The target is a bacterial ArsR family transcriptional regulator.

Target sequence: MLDTLITSKTRLKLLLKLFLNPSTSGYLQGLASEFGESSNAIRVELNRFEDAGLLSSEFQGRKRFYKANRNHSMFIDIQNILKKYVGIDAIVENIVARTGNLQEVYIEGDLAQGKVSSIIDLVLVGEELDRIYIASLISKAEKMLNKRIRYVCLSSSEISEYFKSQSSNSKLLIWSDENRKKQRQTNPE

Starting minibinder sequence: SRQEYYKRKVEEYAALDPDEFTAGEIDRILVQIEDAWFASGDDEDMYQAARELNQRYLEALARAQ

Co-folded model of the target and the binder:
């Protein structure tokens, strides 16, 4: 659907790379290599985004790194469109909202790094998660999205060790329960 | 490597009878199987083996509860 509205494949790849997970950054030659495109094609689009104020850049050594400008008034809207495009909203509606004792949900893998993928990697965090019920929700979501979903269920005490050696751009938080579900305990006993 | 480690874990758990474990033990084994699934990367055989093992141990978890 979004590829119908945005006909430049280069522009769509840059949006996904830099705006879906705003902890991501990139420099010209690295982006050109990752996308399999010419540096000139990437530079044209980076200049357009930066001129519009959608990207900011800074030098790290000899390389100019670009990242999404989170202060831009359109940033949240762009990110939300991208979340819909990649299927994150469907994950929240069909898995997360129906699993009553989830505390946090992350995406990892290619999708967390802004790459379109047929695989969604989920990290589901909560206490005493019902793996049997979650497996049934995942199965339904796979059919709806026509994507493979891999997942791991962690308690809150396991989060620090699980993410210990990972960079900030290797995962993307897609949902958290700020009203902590402990107020409405859903013990499966 | 991490992938080689989890390939061995998948083979190990595939050789065991999941009905000989308690629900708590199966829960801990499922974390290992879930990690193996993530570690499969683009290895389709390992992906399918981990997915099938996950379903087998989930079915055993259902029986143990």
């Amino acid at each position: 659907m979004l590829d119908t509205l945005i006909t430049s494949k280069t522009r769509l790849k840059l949006l996904l790379k830099l705006f879906l997970n705003p902890s991501t950054s990139g420099y010209l030659q690295g982006l050109a290599s990752e996308f399999g495109e010419s540096s000139n094609a990437i530079r044209v689009e980076l200049n357009r985004f930066e001129d519009a104020g959608l990207l900011s850049s800074e030098f790290q050594g000899r390389k100019r790194f670009y990242k999404a400008n989170r202060n831009h008034s359109m940033f949240i809207d762009i990110q939300n469109i991208l979340k819909k495009y990649v299927g994150i909203d469907a994950i929240v509606e069909n898995i997360v909202a129906r699993t009553g004792n989830l505390q946090e949900v992350y995406i990892e893998g290619d999708l967390a790094q802004g790459k379109v993928s047929s695989i969604i990697d989920l990290v589901l965090v909560g206490e005493e998660l019902d793996r049997i019920y979650i497996a049934s929700l995942i199965s339904k979501a796979e059919k709806m999205l026509n994507k493979r979903i891999r997942y791991v269920c962690l308690s809150s005490s396991e989060i620090s060790e699980y993410f210990k050696s990972q960079s900030s751009n290797s995962k993307l938080l897609i949902w958290s329960d700020e009203n902590r579900k402990k107020q409405r305990q859903t013990n499966p006993e | 490597s991490r992938q080689e480690y989890y390939k061995r874990k998948v083979e190990e758990y595939a050789a065991l009878d999941p009905d000989e474990f308690t629900a708590g033990e199966i829960d801990r084994i499922l974390v290992q199987i879930e990690d193996a699934w993530f570690a499969s990367g683009d290895d389709e055989d390992m992906y399918q083996a981990a997915r099938e093992l996950n379903q087998r141990y989930l079915e055993a978890l259902a029986r143990a509860q």

All structures and outcomes here come from computation, not from experiment.

## Trial 1: F38D

The starting design is our first lead. Its F38, on helix 2, rests against target strand residues D121, R150, Y151 and V152. The F38D variant is predicted to engage the target less strongly than the lead does. It cannot be placed reliably, but the swap probably removes useful nonpolar surface and brings a negative charge close to the target's D121.

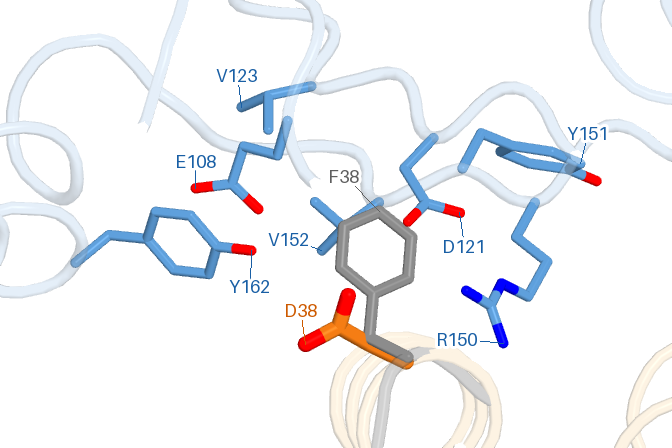
F38D laid onto the earlier pose, with the old side chain gray, the new one orange, and target residues including D121, R150, Y151 and V152 blue. Here and below, any dashes link polar atoms that lie close in one sampled model; only those that persist from model to model count as bonds in the text.

## Trial 2: A62I

Binder A62, on helix 3, just grazes the target's I132. With A62I included, the binder is expected to underperform the current lead. No dependable pose emerges, so I can only suggest that a bulky, β-branched residue fits this end of the helix less well than alanine.

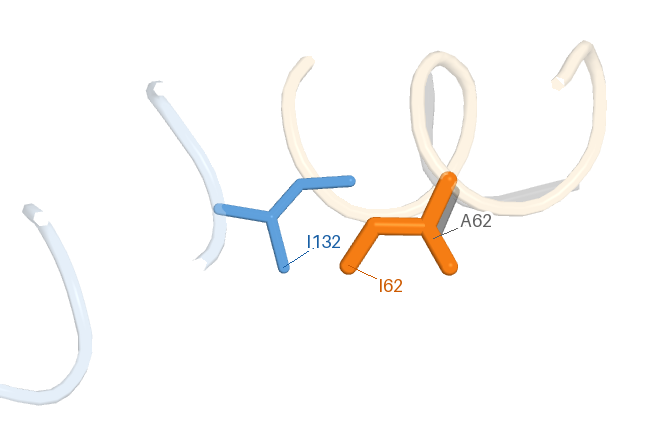
A62I laid onto the earlier pose, beside target I132.

## Trial 3: L61E

Next door, binder L61 lies against R131 on a target helix. With L61E, predicted binding suffers. Glutamate near arginine might suggest a salt bridge, but the modelled complex is too uncertain to show one. Arginine also has a hydrocarbon stem, which leucine may be better at covering.

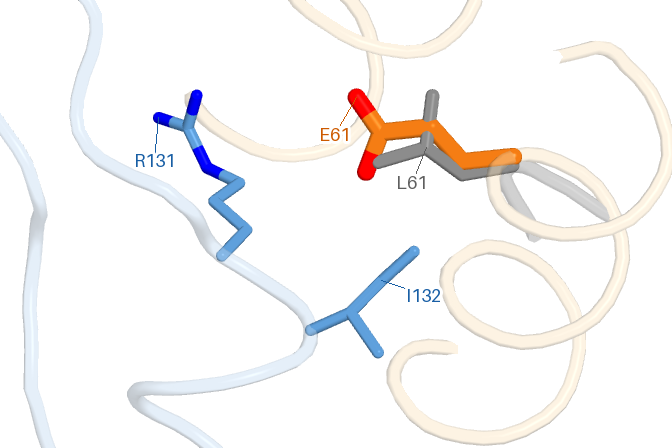
L61E laid onto the earlier pose, with target R131 and I132.

## Trial 4: D27Y

From helix 2, binder D27 forms a salt bridge with the target's R131. Relative to the current lead, D27Y weakens the modelled association. Where the tyrosine goes is unresolved; its ring may be too large for a spot where a short polar group meets the arginine.

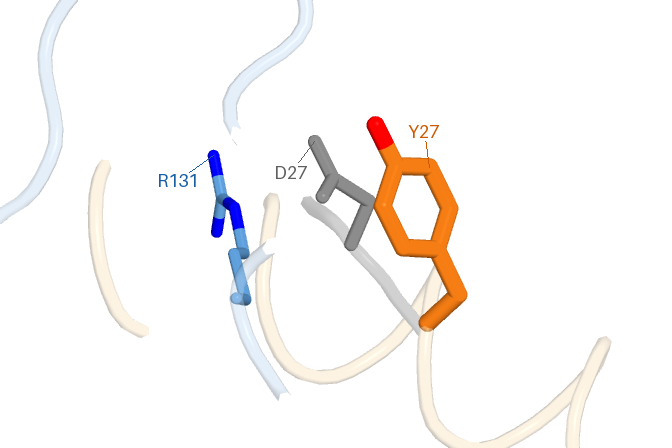
D27Y beside target R131.

## Trial 5: E34W

Binder E34, on helix 2, makes a salt bridge to target R131, leans on target Y151 and V152, and hydrogen-bonds to the backbone of target C153. The E34W variant is computed to bind less strongly than the current lead. Its placement is uncertain, but an indole is unlikely to replace a carboxylate that ties a target helix and strand to the binder at once.

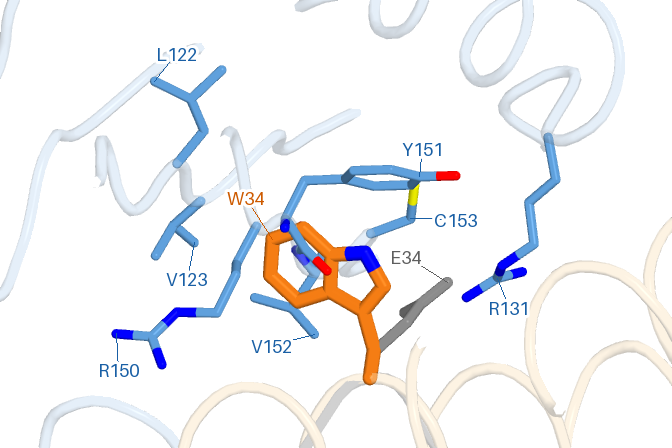
E34W laid onto the earlier pose, among target residues including R131, Y151, V152 and C153.

## Trial 6: N54Y

On helix 3, binder N54 makes only glancing contact with the target's Y151. As long as it carries N54Y, the binder is predicted to fall short of the current lead. Two tyrosines could in principle stack, but there is no trustworthy pose to support that, and the contacts leave the loss unexplained.

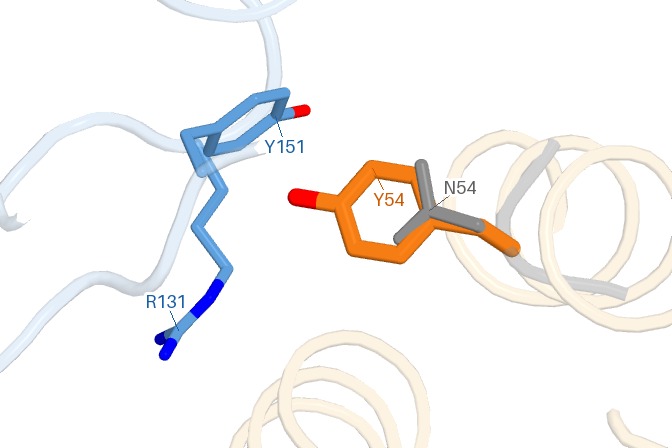
N54Y laid onto the earlier pose, with target R131 and Y151.

## Trial 7: F38K

F38K puts a positive charge where the binder's ring covers target D121, R150, Y151 and V152. Predicted binding suffers, and the variant finds no well-defined position. Since aspartate also loses here, the likely message is that this patch prefers a nonpolar side chain to a charge of either sign.

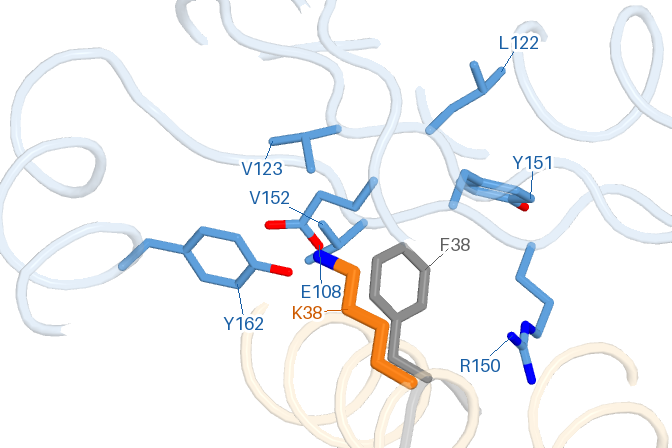
F38K laid onto the earlier pose, near target residues including E108, R150, Y151 and V152.

## Trial 8: L61W

L61W enlarges the binder leucine that lies against target R131. Relative to the current lead, it weakens the predicted association. The new contacts cannot be read with confidence. Taken with L61E, the result suggests that this position needs moderate size as well as nonpolar character.

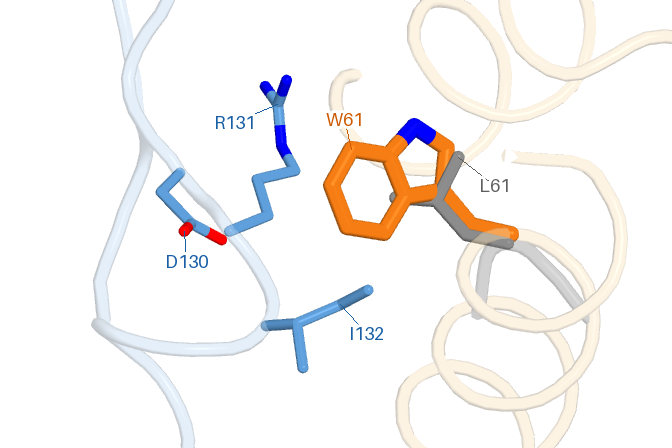
L61W laid onto the earlier pose, with target D130, R131 and I132.

## Trial 9: V31I

Binder V31, on helix 2, brushes the target's R131 and C153. The V31I variant is predicted to engage the target about as strongly as the current lead. Isoleucine keeps those light contacts and just reaches target E158, so the extra carbon probably buries too little to matter. The starting design remains the lead.

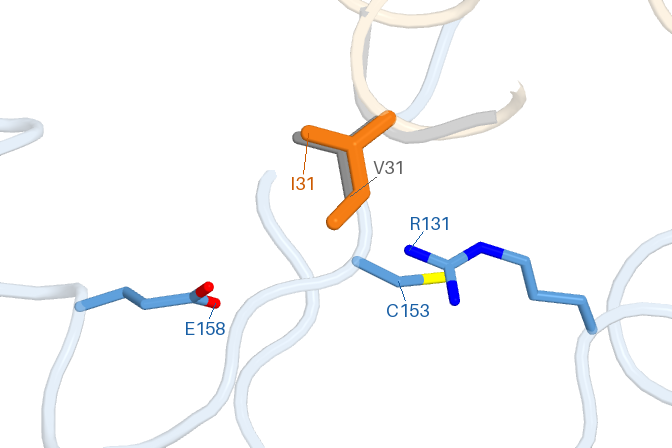
V31I with target R131, C153 and E158.

## Trial 10: D27N

D27N keeps the shape of the binder aspartate that pairs with target R131, but removes its charge. With this swap included, the binder is expected to outbind the current lead, and it is carried forward.

N27 hydrogen-bonds to target R131 in place of the salt bridge, and contacts shift further along the binder. Its F38 gains contact with target L122, and its G41 gains a backbone hydrogen bond to target R150. Meanwhile binder E34 loses its packing against target Y151, and binder W37 its backbone hydrogen bond to target R150. The benefit may come from this reseating as much as from the amide itself. Alongside D27Y, it suggests that being small and polar matters more here than being charged.

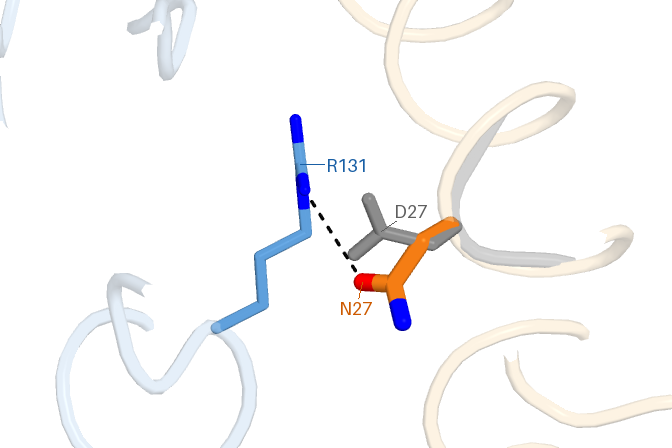
D27N beside target R131.

## Trial 11: E44Q

Binder E44, on helix 3, forms a salt bridge with R148 on a target strand, and E44Q is another change from acid to amide. Here modelled binding suffers. Glutamine still hydrogen-bonds to that arginine, but apparently cannot make up for the lost charge attraction. What holds for one salt bridge need not hold for another.

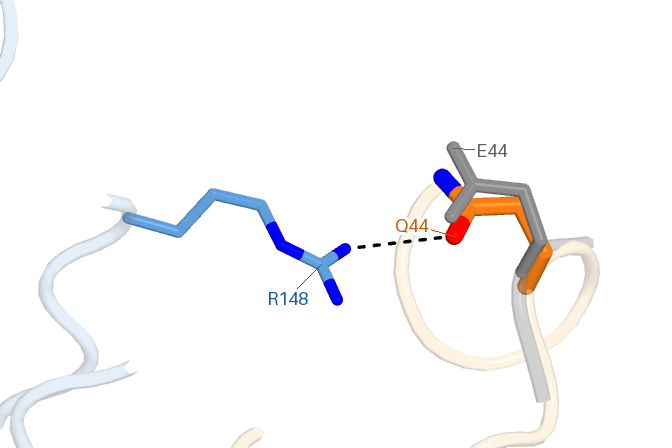
E44Q beside target R148.

## Trial 12: F38L

In the current lead, binder F38 touches target D121, L122, R150, Y151 and V152. Relative to that design, F38L greatly strengthens the predicted association, and the lead becomes D27N/F38L.

Leucine keeps the packing with target D121, R150 and V152 while giving up L122 and Y151, so touching more residues is no guarantee of a better fit. My reading is that a smaller nonpolar side chain still covers the patch but lets helix 2 settle more comfortably against the strands.

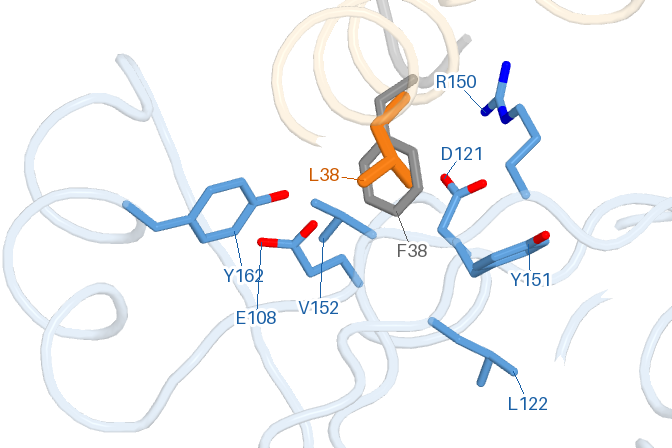
F38L among target residues including D121, L122, R150, Y151 and V152.

## Trial 13: E44Q alongside L38

With L38 in place, binder E44 still pairs with target R148. The E44Q variant of this design is predicted to hold the target less strongly than the current lead. This time glutamine only skims the arginine. A loss in both backgrounds supports the idea that the negative charge matters.

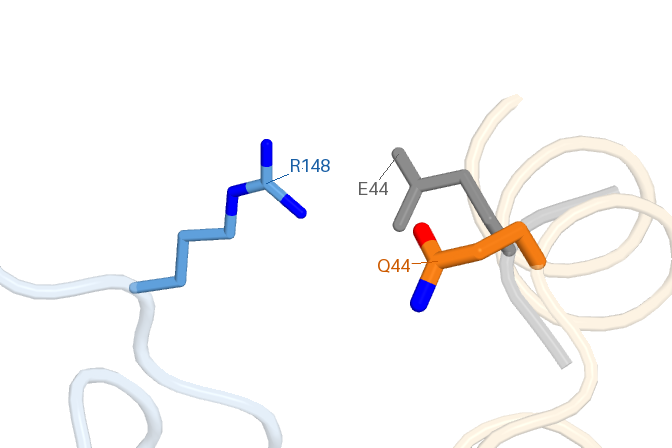
E44Q shown with target R148.

## Trial 14: L38W

Binder L38 nestles against the target's D121, R150 and V152. With L38W included, the binder is expected to fall far behind the current lead. No convincing pose results. Tryptophan is hydrophobic, but if phenylalanine is already more than this site comfortably takes, a larger ring would plausibly push the helix away.

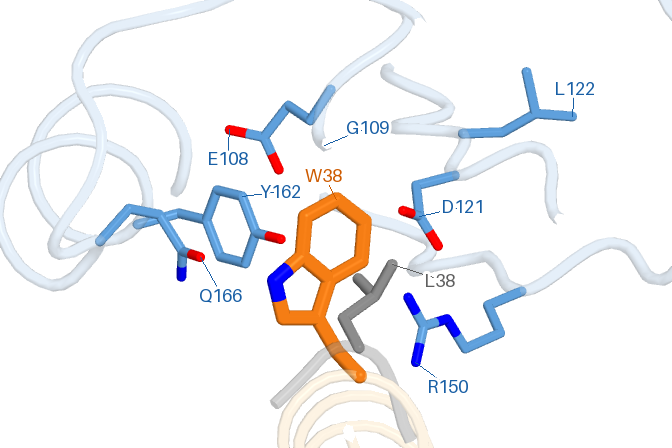
L38W among target residues including D121, L122, R150 and Y162.

## Trial 15: R2K

Over on helix 1, binder R2 lightly touches the target's S165 and Q166. With R2K, predicted binding is essentially unaffected, and the lead keeps its arginine. Lysine makes the same faint contacts, so one long, positive side chain seems to serve as well as the other.

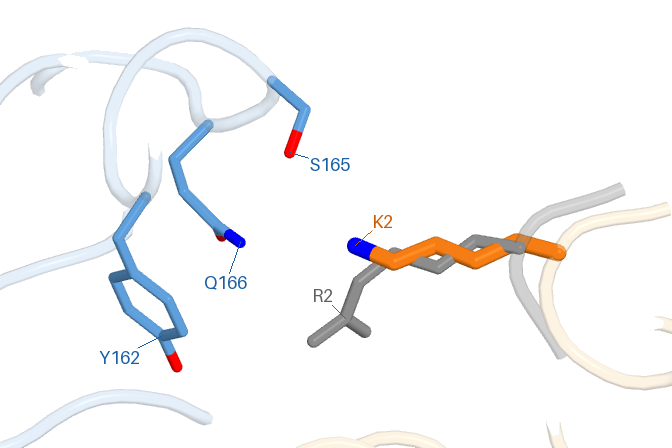
R2K with target Y162, S165 and Q166.

## Trial 16: R2V

R2V puts a short, branched residue where the binder's arginine brushes target S165 and Q166. Relative to the current lead, it sharply weakens the computed association. Valine makes no persistent contact with the target, though losing such light contacts hardly explains so large a drop. The missing charge or valine's poor helix propensity could contribute, and either would fit the tolerance of lysine.

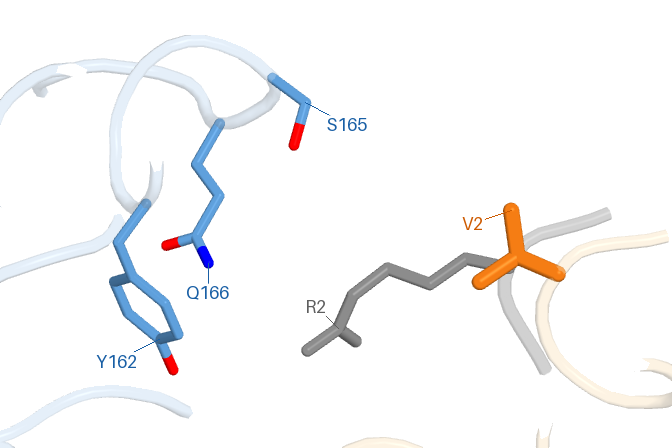
R2V with target Y162, S165 and Q166.

## Trial 17: D35L

Binder D35, on helix 2, sits against the target's Y162. The D35L variant is predicted to engage the target more strongly than the current lead, and the swap is kept. Leucine retains the contact with target Y162 and also reaches target V152. It probably helps by filling a nonpolar spot and sparing the cost of stripping water from a carboxylate.

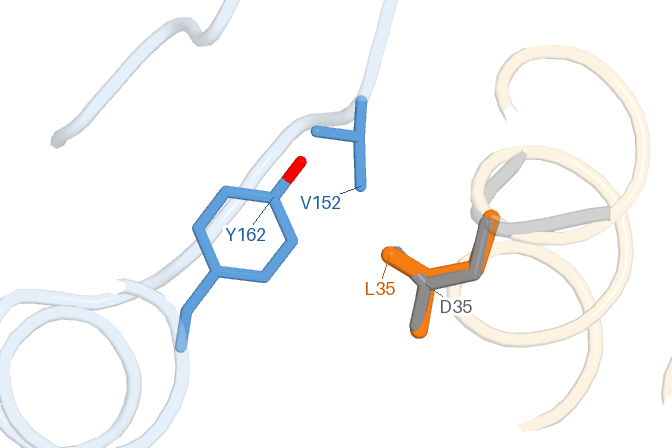
D35L with target V152 and Y162.

## What this target wants from a binder

The best design overall is D27N/F38L/D35L. It is predicted to bind far better than the start, and its interface is modelled with confidence.

Final sequence: SRQEYYKRKVEEYAALDPDEFTAGEINRILVQIELAWLASGDDEDMYQAARELNQRYLEALARAQ

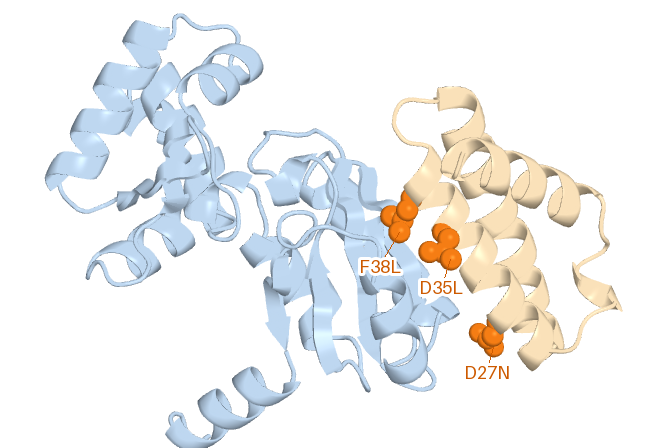
The whole final complex, with the target pale blue, the binder pale orange, and the side chains changed by D27N/F38L/D35L as orange spheres.

The predictions favor medium-sized aliphatic side chains around the target's V152, namely leucine at binder positions 35 and 38. At 38, leucine does much better than phenylalanine or tryptophan, and both charges tried are disfavored.

Around the target's R131, they favor a small neutral amide at binder position 27 and glutamate at 34, which also bonds to the backbone of target C153. Binder L30 and L58 lie against that arginine, though neither is varied. Binder position 61, which ends up against target I132, prefers leucine to glutamate or tryptophan.

At the target's R148, the predictions favor keeping the charge of binder E44. Nearby, target R150 is held by packing from binder W37 and Y47 and by hydrogen bonds from binder S40 and the G41 backbone, all untested by swaps. Binder position 2 does better with a long, basic residue than with valine, despite its slight contacts.

The main thing to avoid is added bulk. Large aromatics at binder positions 27, 34, 38, 54 and 61, and isoleucine at 62, all lower predicted binding, while isoleucine at 31 brings no clear gain.